Mutations in a minibinder against a (2Fe-2S) ferredoxin domain-containing protein

The target was a (2Fe-2S) ferredoxin domain-containing protein from a Spirochaetales bacterium, or possibly one domain of it.

Target sequence: MNGRKIVIEVCMGSSCFSRGNKRNLELLQEYLRQENLEHLVDLRGRLCSGSCKKGPNITIDGHLYSGVTPSLLKTLLETLRNGKGTEHG

Starting binder sequence: SKMSPEQRSIAVKMLQAVIFTAAEYTGKPPSYSIEELKKKSGKEMIEIFRKAAKELGDEYREEVEETFKEFEKLVGND

Folding the sequences together gives this model.
């Protein structure tokens, strides 16, 4: 039976990495380790072709997020961790 | 001479980024799985990076060159 992992892709292109995705990747890895979530997440790198001026870009489970700050990343990760906790809407 | 575990994790992800992007660009399956990349030495990673980068077109040239500079710093082969 194939277990489904959440795929997170971090843009490693020069604009994204230099402007914040190096720090974002570090925070991602630290969060996943601290929360014991490494087995649930498939953390990948990706290059964006030369138009990533809206960066830094991160894709989570197929959804693109641009301009990702550490604060936004933390919010996204908390939402992912609580993913089966449905919205009470 | 050796990467820290954290540096190695980043280096593997940068290498995977180039390989998977090249695979998408060419329409071919990736040359290496993530698990295979985790077992490579820094020297092997550099060779693999260079080979995958050659599969990419000119529109990636600047980003590949800049990414390779950061990659070499992580692998410790300055």
């Amino acid at each position: 039976m194939n277990g489904r992992k959440i795929v997170i892709e971090v843009c490693m292109g020069s604009s994204c990495f230099s402007r914040g995705n190096k720090r974002n990747l570090e925070l991602l890895q630290e969060y996943l380790r601290q929360e014991n979530l490494e087995h649930l997440v498939d953390l990948r790198g990706r290059l964006c072709s030369g138009s990533c001026k809206k960066g830094p870009n991160i894709t989570i489970d197929g959804h693109l997020y641009s301009g990702v700050t550490p604060s936004l990343l933390k919010t996204l990760l908390e939402t992912l961790r609580n993913g089966k906790g449905t919205e009470h809407g | 001479s050796k990467m820290s575990p954290e540096q190695r994790s980043i280096a593997v992800k940068m290498l995977q980024a180039v390989i998977f992007t090249a695979a998408e660009y060419t329409g071919k399956p990736p040359s290496y799985s993530i698990e295979e990349l985790k077992k490579k030495s820094g020297k092997e990673m550099i060779e693999i990076f260079r080979k995958a980068a050659k599969e990419l077109g000119d529109e990636y040239r600047e980003e590949v060159e800049e990414t390779f500079k950061e990659f070499e710093k992580l692998v410790g082969n300055d």

All structures were computer models, and binding effects were predicted by scoring their interfaces rather than measured.

The first candidate had serine in place of binder Phe20, which grazed target Arg44, and aspartate in place of Glu66, which rested on target Ser14. The predicted effect was neutral, and the starting design was retained. Ser20 only brushed target Gly45 and Asp66 only brushed Ser14, suggesting that neither original side chain contributed much.

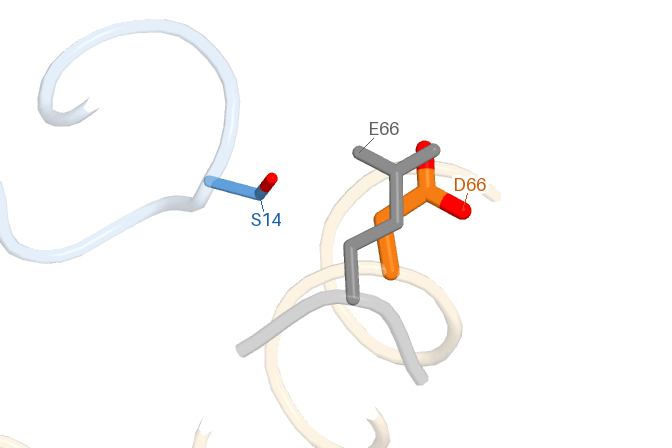
Aspartate in place of Glu66 near target Ser14, with the old side chain gray, the new one orange and target residues blue. Throughout, dashed lines are the polar contacts of just the one model drawn; the discussion ignores those that don't recur across predictions.

The second candidate had valine in place of Lys13, aspartate in place of Glu63 and asparagine in place of Thr67. Lys13, in helix 1, had packed against target Met12, Leu25 and Leu43, while the other two, in helix 4, skimmed the target loop around Gly13. It was superior by the score and became the best design so far. Val13 met target Leu25, Leu43 and Arg44, Asp63 hydrogen-bonded to target Ser14, and Asn67 bonded to the Met12 backbone. Removing a charge from a hydrophobic patch and anchoring the loop may both have helped.

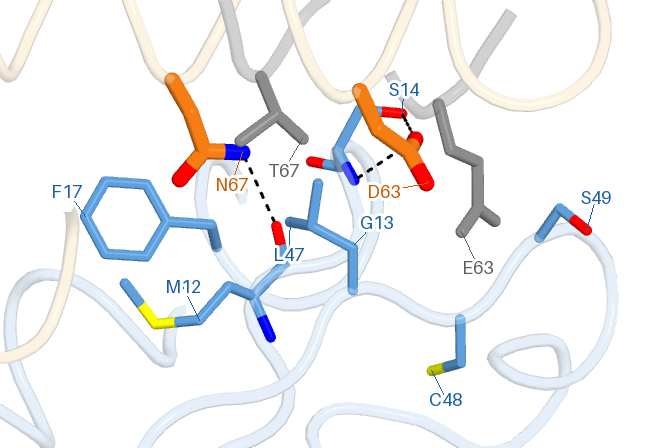
Aspartate in place of Glu63 and asparagine in place of Thr67, beside target Met12, Gly13 and Ser14.

Next came glutamate in place of both Ala17, which lay against target Gly45 and Arg46, and Asp63, the partner of target Ser14. The predicted loss was large, and no reliable binding arrangement emerged. Since glutamate at 63 had been tolerated at the start, the likelier cause was a charged side chain crowding the target strand at binder position 17.

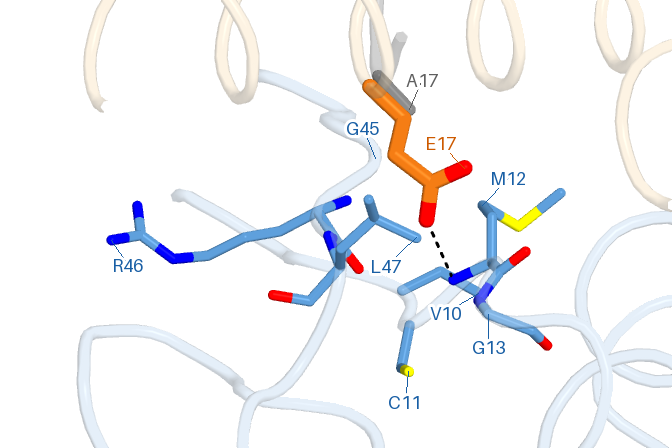
Glutamate in place of Ala17, with target Met12, Gly45, Arg46 and Leu47.

Another candidate carried tryptophan in place of Leu56, a loop residue just reaching target Leu47, and phenylalanine in place of Glu70, which contacted target Phe17 and formed a salt bridge with Lys22. It was inferior by the score. Both rings found packing partners, but the salt bridge disappeared and binder Tyr60 left target Leu47, perhaps outweighing the added bulk.

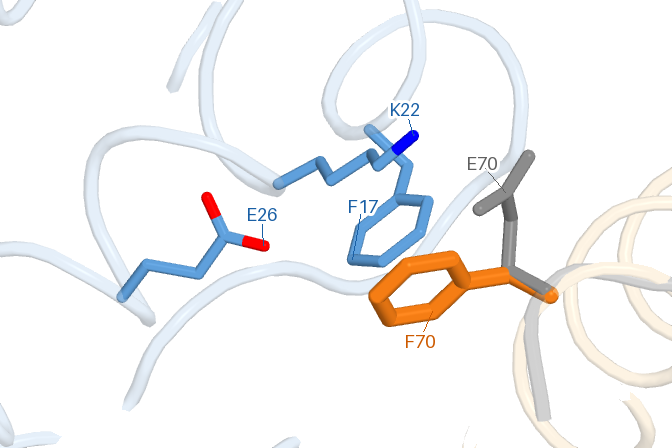
Phenylalanine in place of Glu70, with target Phe17, Lys22 and Glu26.

Leucine in place of Val13, threonine in place of Val18 and tyrosine in place of Asp63 were tried together. The old residues had respectively packed near target Leu25, grazed Leu47 and bonded to Ser14. The predicted effect was strongly negative, with no dependable model of the complex. Tyrosine may have been too bulky for the loop, although its role was not isolated.

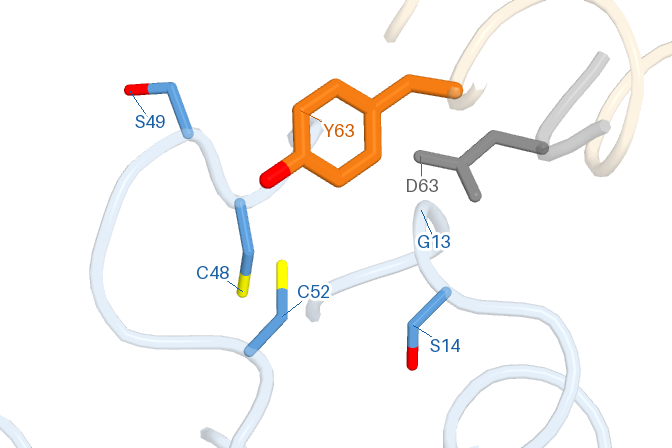
Tyrosine in place of Asp63, with target Gly13, Ser14, Cys48 and Ser49.

The following candidate had arginine in place of Gln16, which lay on target Arg44 and bonded to the Gly45 backbone, and serine in place of Val64, at the fringe of target Leu47. A predicted loss resulted. Ser64 stayed peripheral, while Arg16 kept only a slight touch on target Leu43, possibly repelled by the positive Arg44.

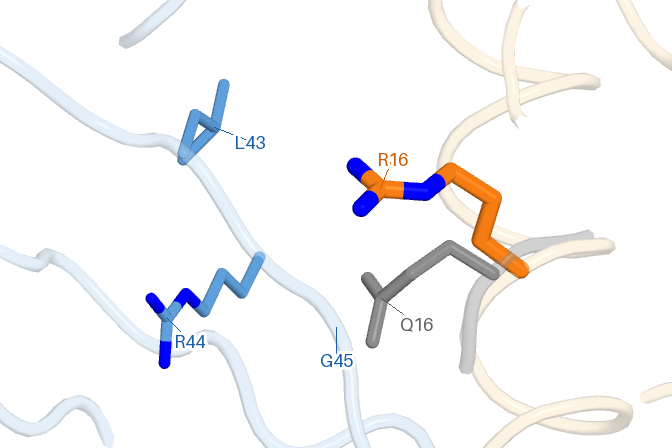
Arginine in place of Gln16, with target Leu43, Arg44 and Gly45.

Arginine in place of Glu6 was combined with asparagine in place of Ala17 and serine in place of Glu70. Ala17 had lain against the target strand, and the glutamates had paired with target Arg33 and Lys22. This candidate was far inferior by the score and could not be placed with confidence. Lost salt bridges and crowding at binder position 17 were both plausible causes.

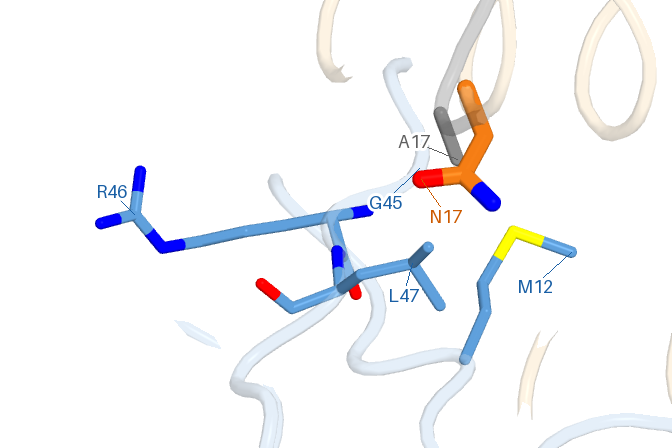
Asparagine in place of Ala17, with target Met12, Gly45, Arg46 and Leu47.

Alanine in place of Ser9, which lightly touched target Gln29, came with lysine in place of Tyr25, which had no stable target contact. The pair gave a predicted gain and was carried forward. Ala9 packed on Gln29, while Lys25 stayed clear of the target. Alanine's preference for helices may have helped, though an indirect effect of the lysine could not be excluded.

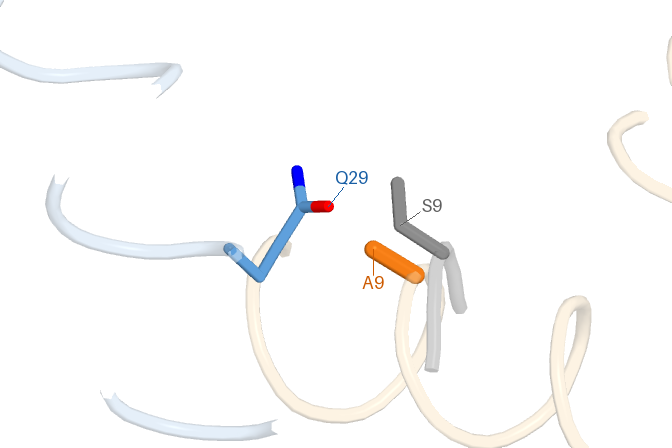
Alanine in place of Ser9, beside target Gln29.

Helix 4 then received methionine in place of Glu66, which rested on target Ser14, and leucine in place of Phe71, which lacked a lasting target contact. The predicted effect was positive, making this the best design so far. Met66 reached target Phe17 as well as Ser14, and Leu71 remained outside the interface. A nonpolar side chain probably suited this surface better than an acid.

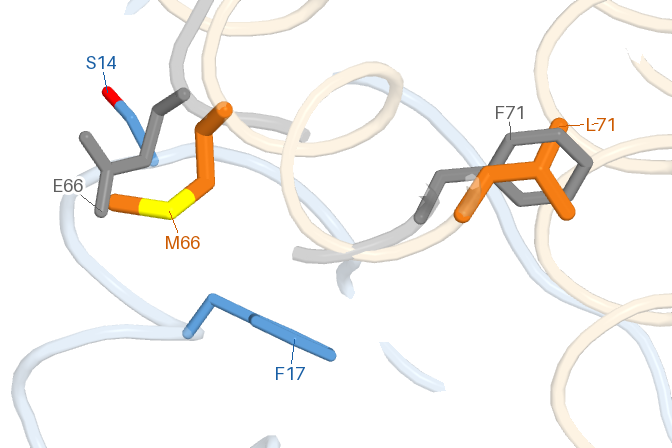
Methionine in place of Glu66 and leucine in place of Phe71, with target Ser14 and Phe17.

The next candidate had threonine in place of Ile10, methionine in place of Ile46 and lysine in place of Glu62. Ile10 had packed on target Leu25 and Glu26, Ile46 had no persistent target contact, and Glu62 skimmed target Ser14. It proved inferior by the score. Thr10 traded its packing for a hydrogen bond to target Gln29, apparently a poor exchange, while the other two gained no contacts.

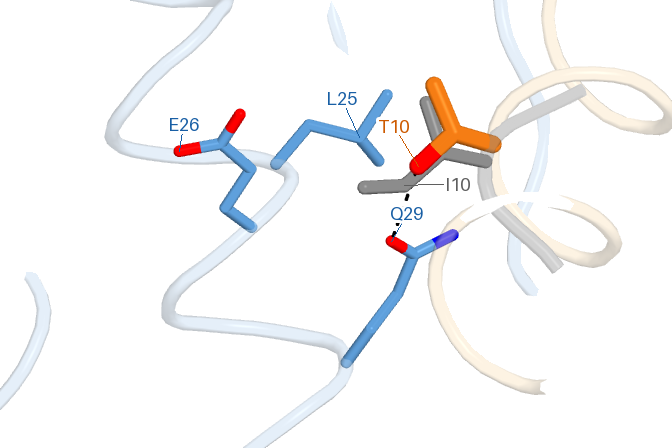
Threonine in place of Ile10, with target Leu25, Glu26 and Gln29.

Glutamine in place of the same Ile10 was paired with aspartate in place of Glu24, which just reached target Arg46. The outcome was a predicted loss. Asp24 formed a salt bridge with Arg46, but Gln10 merely brushed target Glu26 and Gln29. Both polar replacements of Ile10 had thus given up target Leu25, suggesting a need for hydrophobic packing there.

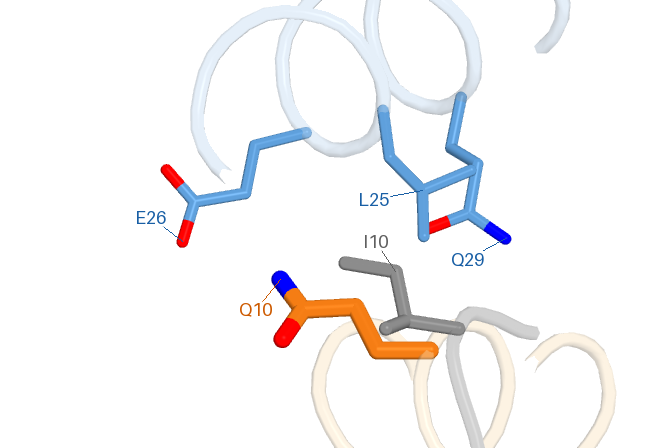
Glutamine in place of Ile10, with target Leu25, Glu26 and Gln29.

A further candidate had tryptophan in place of Glu6, aspartate in place of Val13 and serine in place of Met66. These residues had respectively engaged target Arg33, the Met12, Leu25 and Leu43 patch, and Ser14 and Phe17. The predicted effect was sharply negative, leaving no trustworthy complex. Burying an acid in the hydrophobic patch was probably costly, though the other mutations could have contributed.

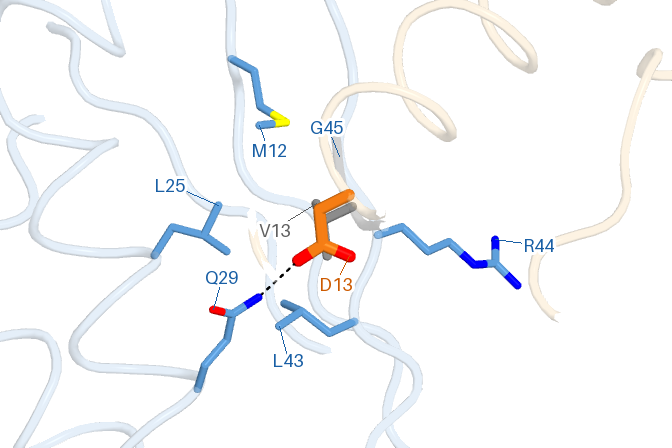
Aspartate in place of Val13, with target Met12, Leu25 and Leu43.

Tyrosine in place of Glu6, the partner of target Arg33, accompanied glutamine in place of Ala17, which faced target Gly45 and Arg46, and valine in place of Tyr60, which covered target Leu47 and Ser49. A large predicted loss followed. Tyr6 shifted to target Glu26, Gln29 and Glu30, Gln17 contacted Met12, Gly45 and Leu47, and Val60 scarcely reached Leu47. Binder Thr21 also lost its bond to the Leu47 backbone, consistent with glutamine wedging helix 1 away.

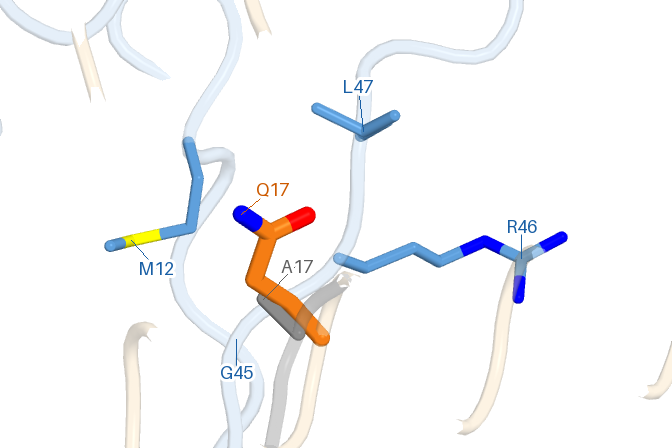
Glutamine in place of Ala17, with target Met12, Gly45, Arg46 and Leu47.

Aspartate in place of Glu6 was then tested with tyrosine in place of Met14 and isoleucine in place of Met66. Glu6 had paired with target Arg33, and both methionines had touched target Phe17, with Met14 also on Met12 and Met66 on Ser14. Superior by the score, this candidate became the best design so far. Asp6 kept the salt bridge and added a hydrogen bond to target Gln29, Tyr14 covered Met12 and Phe17, and Ile66 retained only Ser14. The shorter acid and the aromatic ring may each have improved the fit.

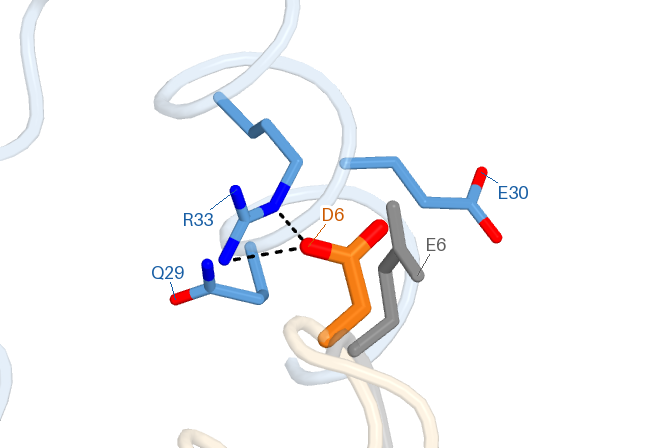
Aspartate in place of Glu6, with target Gln29, Glu30 and Arg33.

The subsequent candidate had glutamate in place of Asp6, which held target Gln29 and Arg33, and threonine in place of Ile34, a helix 2 residue lying on target Arg44. It was far inferior by the score. Glu6 lost the salt bridge and approached the like-charged target Glu30, while Thr34 lost steady contact. Earlier designs had tolerated Glu6, so that mutation alone might not explain the drop.

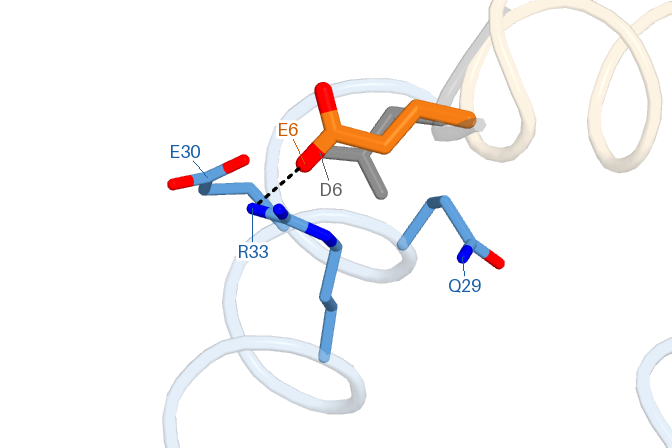
Glutamate in place of Asp6, with target Gln29, Glu30 and Arg33.

Leucine in place of Glu62, which grazed target Ser14, was joined by glutamine in place of Asp63, which bonded to target Ser14, Cys48 and Ser49. The score was essentially unchanged, and neither was adopted. Gln63 kept only the Cys48 backbone bond but packed more broadly, and Leu62 settled on Ser14, so packing may have offset the lost bonds.

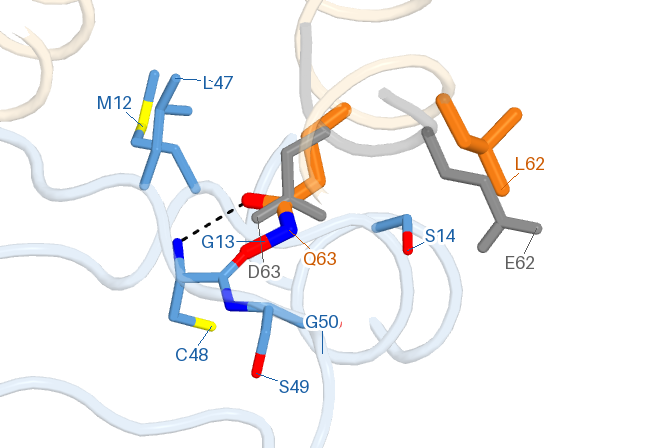
Glutamine in place of Asp63 and leucine in place of Glu62, with target Gly13, Ser14, Cys48 and Ser49.

Phenylalanine in place of Gln16, which engaged target Arg44 and the Gly45 backbone, came with leucine in place of Phe20, which brushed Arg44. The predicted effect was negligible, and the best design so far stood. Phe16 stayed on Arg44 without the hydrogen bond, and Leu20 packed on target Arg46, suggesting that nonpolar contact could compensate.

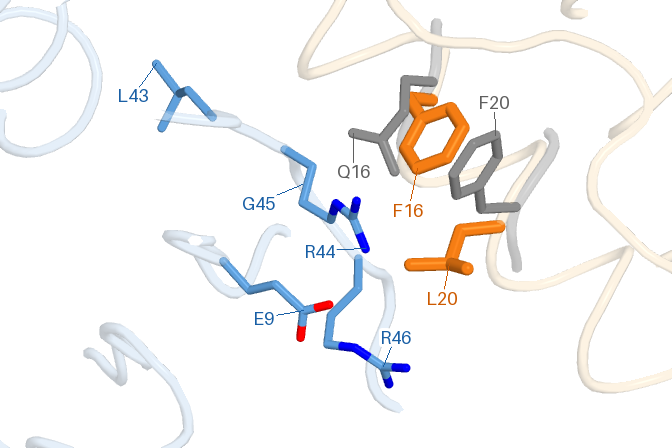
Phenylalanine in place of Gln16 and leucine in place of Phe20, with target Arg44, Gly45 and Arg46.

Leucine in place of Phe20 was also combined with valine in place of Ile34, both old residues having touched target Arg44. This gave a predicted loss. Leu20 packed on Arg44, but Val34 only grazed target Asp42, and binder Gln16 lost its hydrogen bond. As with threonine, a shorter residue at binder position 34 seemed unable to reach Arg44.

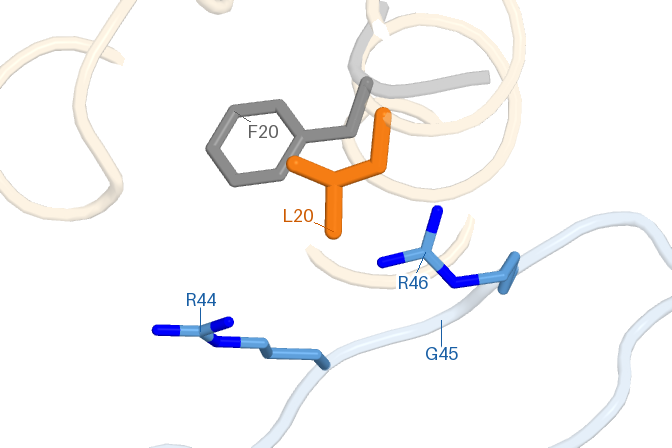
Leucine in place of Phe20, with target Arg44, Gly45 and Arg46.

The best design overall was the candidate that introduced Asp6, Tyr14 and Ile66, and it inherited Ala9, Val13, Lys25, Asp63, Asn67 and Leu71. Its interface was modelled with confidence, and it was far superior to the start by the score.

Final binder sequence: SKMSPDQRAIAVVYLQAVIFTAAEKTGKPPSYSIEELKKKSGKEMIEIFRKAAKELGDEYREDVEINFKELEKLVGND

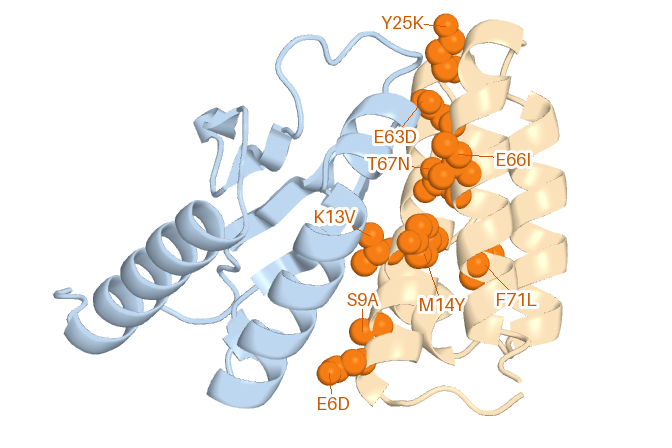
The final complex, with the target pale blue, the binder pale orange and side chains differing from the start as orange spheres.

Although mutations were always tested in groups, the predictions favored a largely nonpolar helix 1 face: binder Ile10, Val13 and Tyr14 over target Met12, Phe17, Leu25 and Leu43, with small alanines at binder positions 9 and 17. Binder Ile34 covered target Arg44, and Val18, Thr21 and Tyr60 surrounded target Leu47. They also favored polar groups at binder positions 63 and 67 to bond with the target loop backbones, a nonpolar residue at 66, and acids at 6 and 70 facing target Arg33 and Lys22. The choices to avoid, on these predictions, were larger polar residues at binder position 17, polar ones at 10, an acid at 13, arginine at 16, shorter side chains at 34, and aromatic or basic replacements for the salt-bridging acids.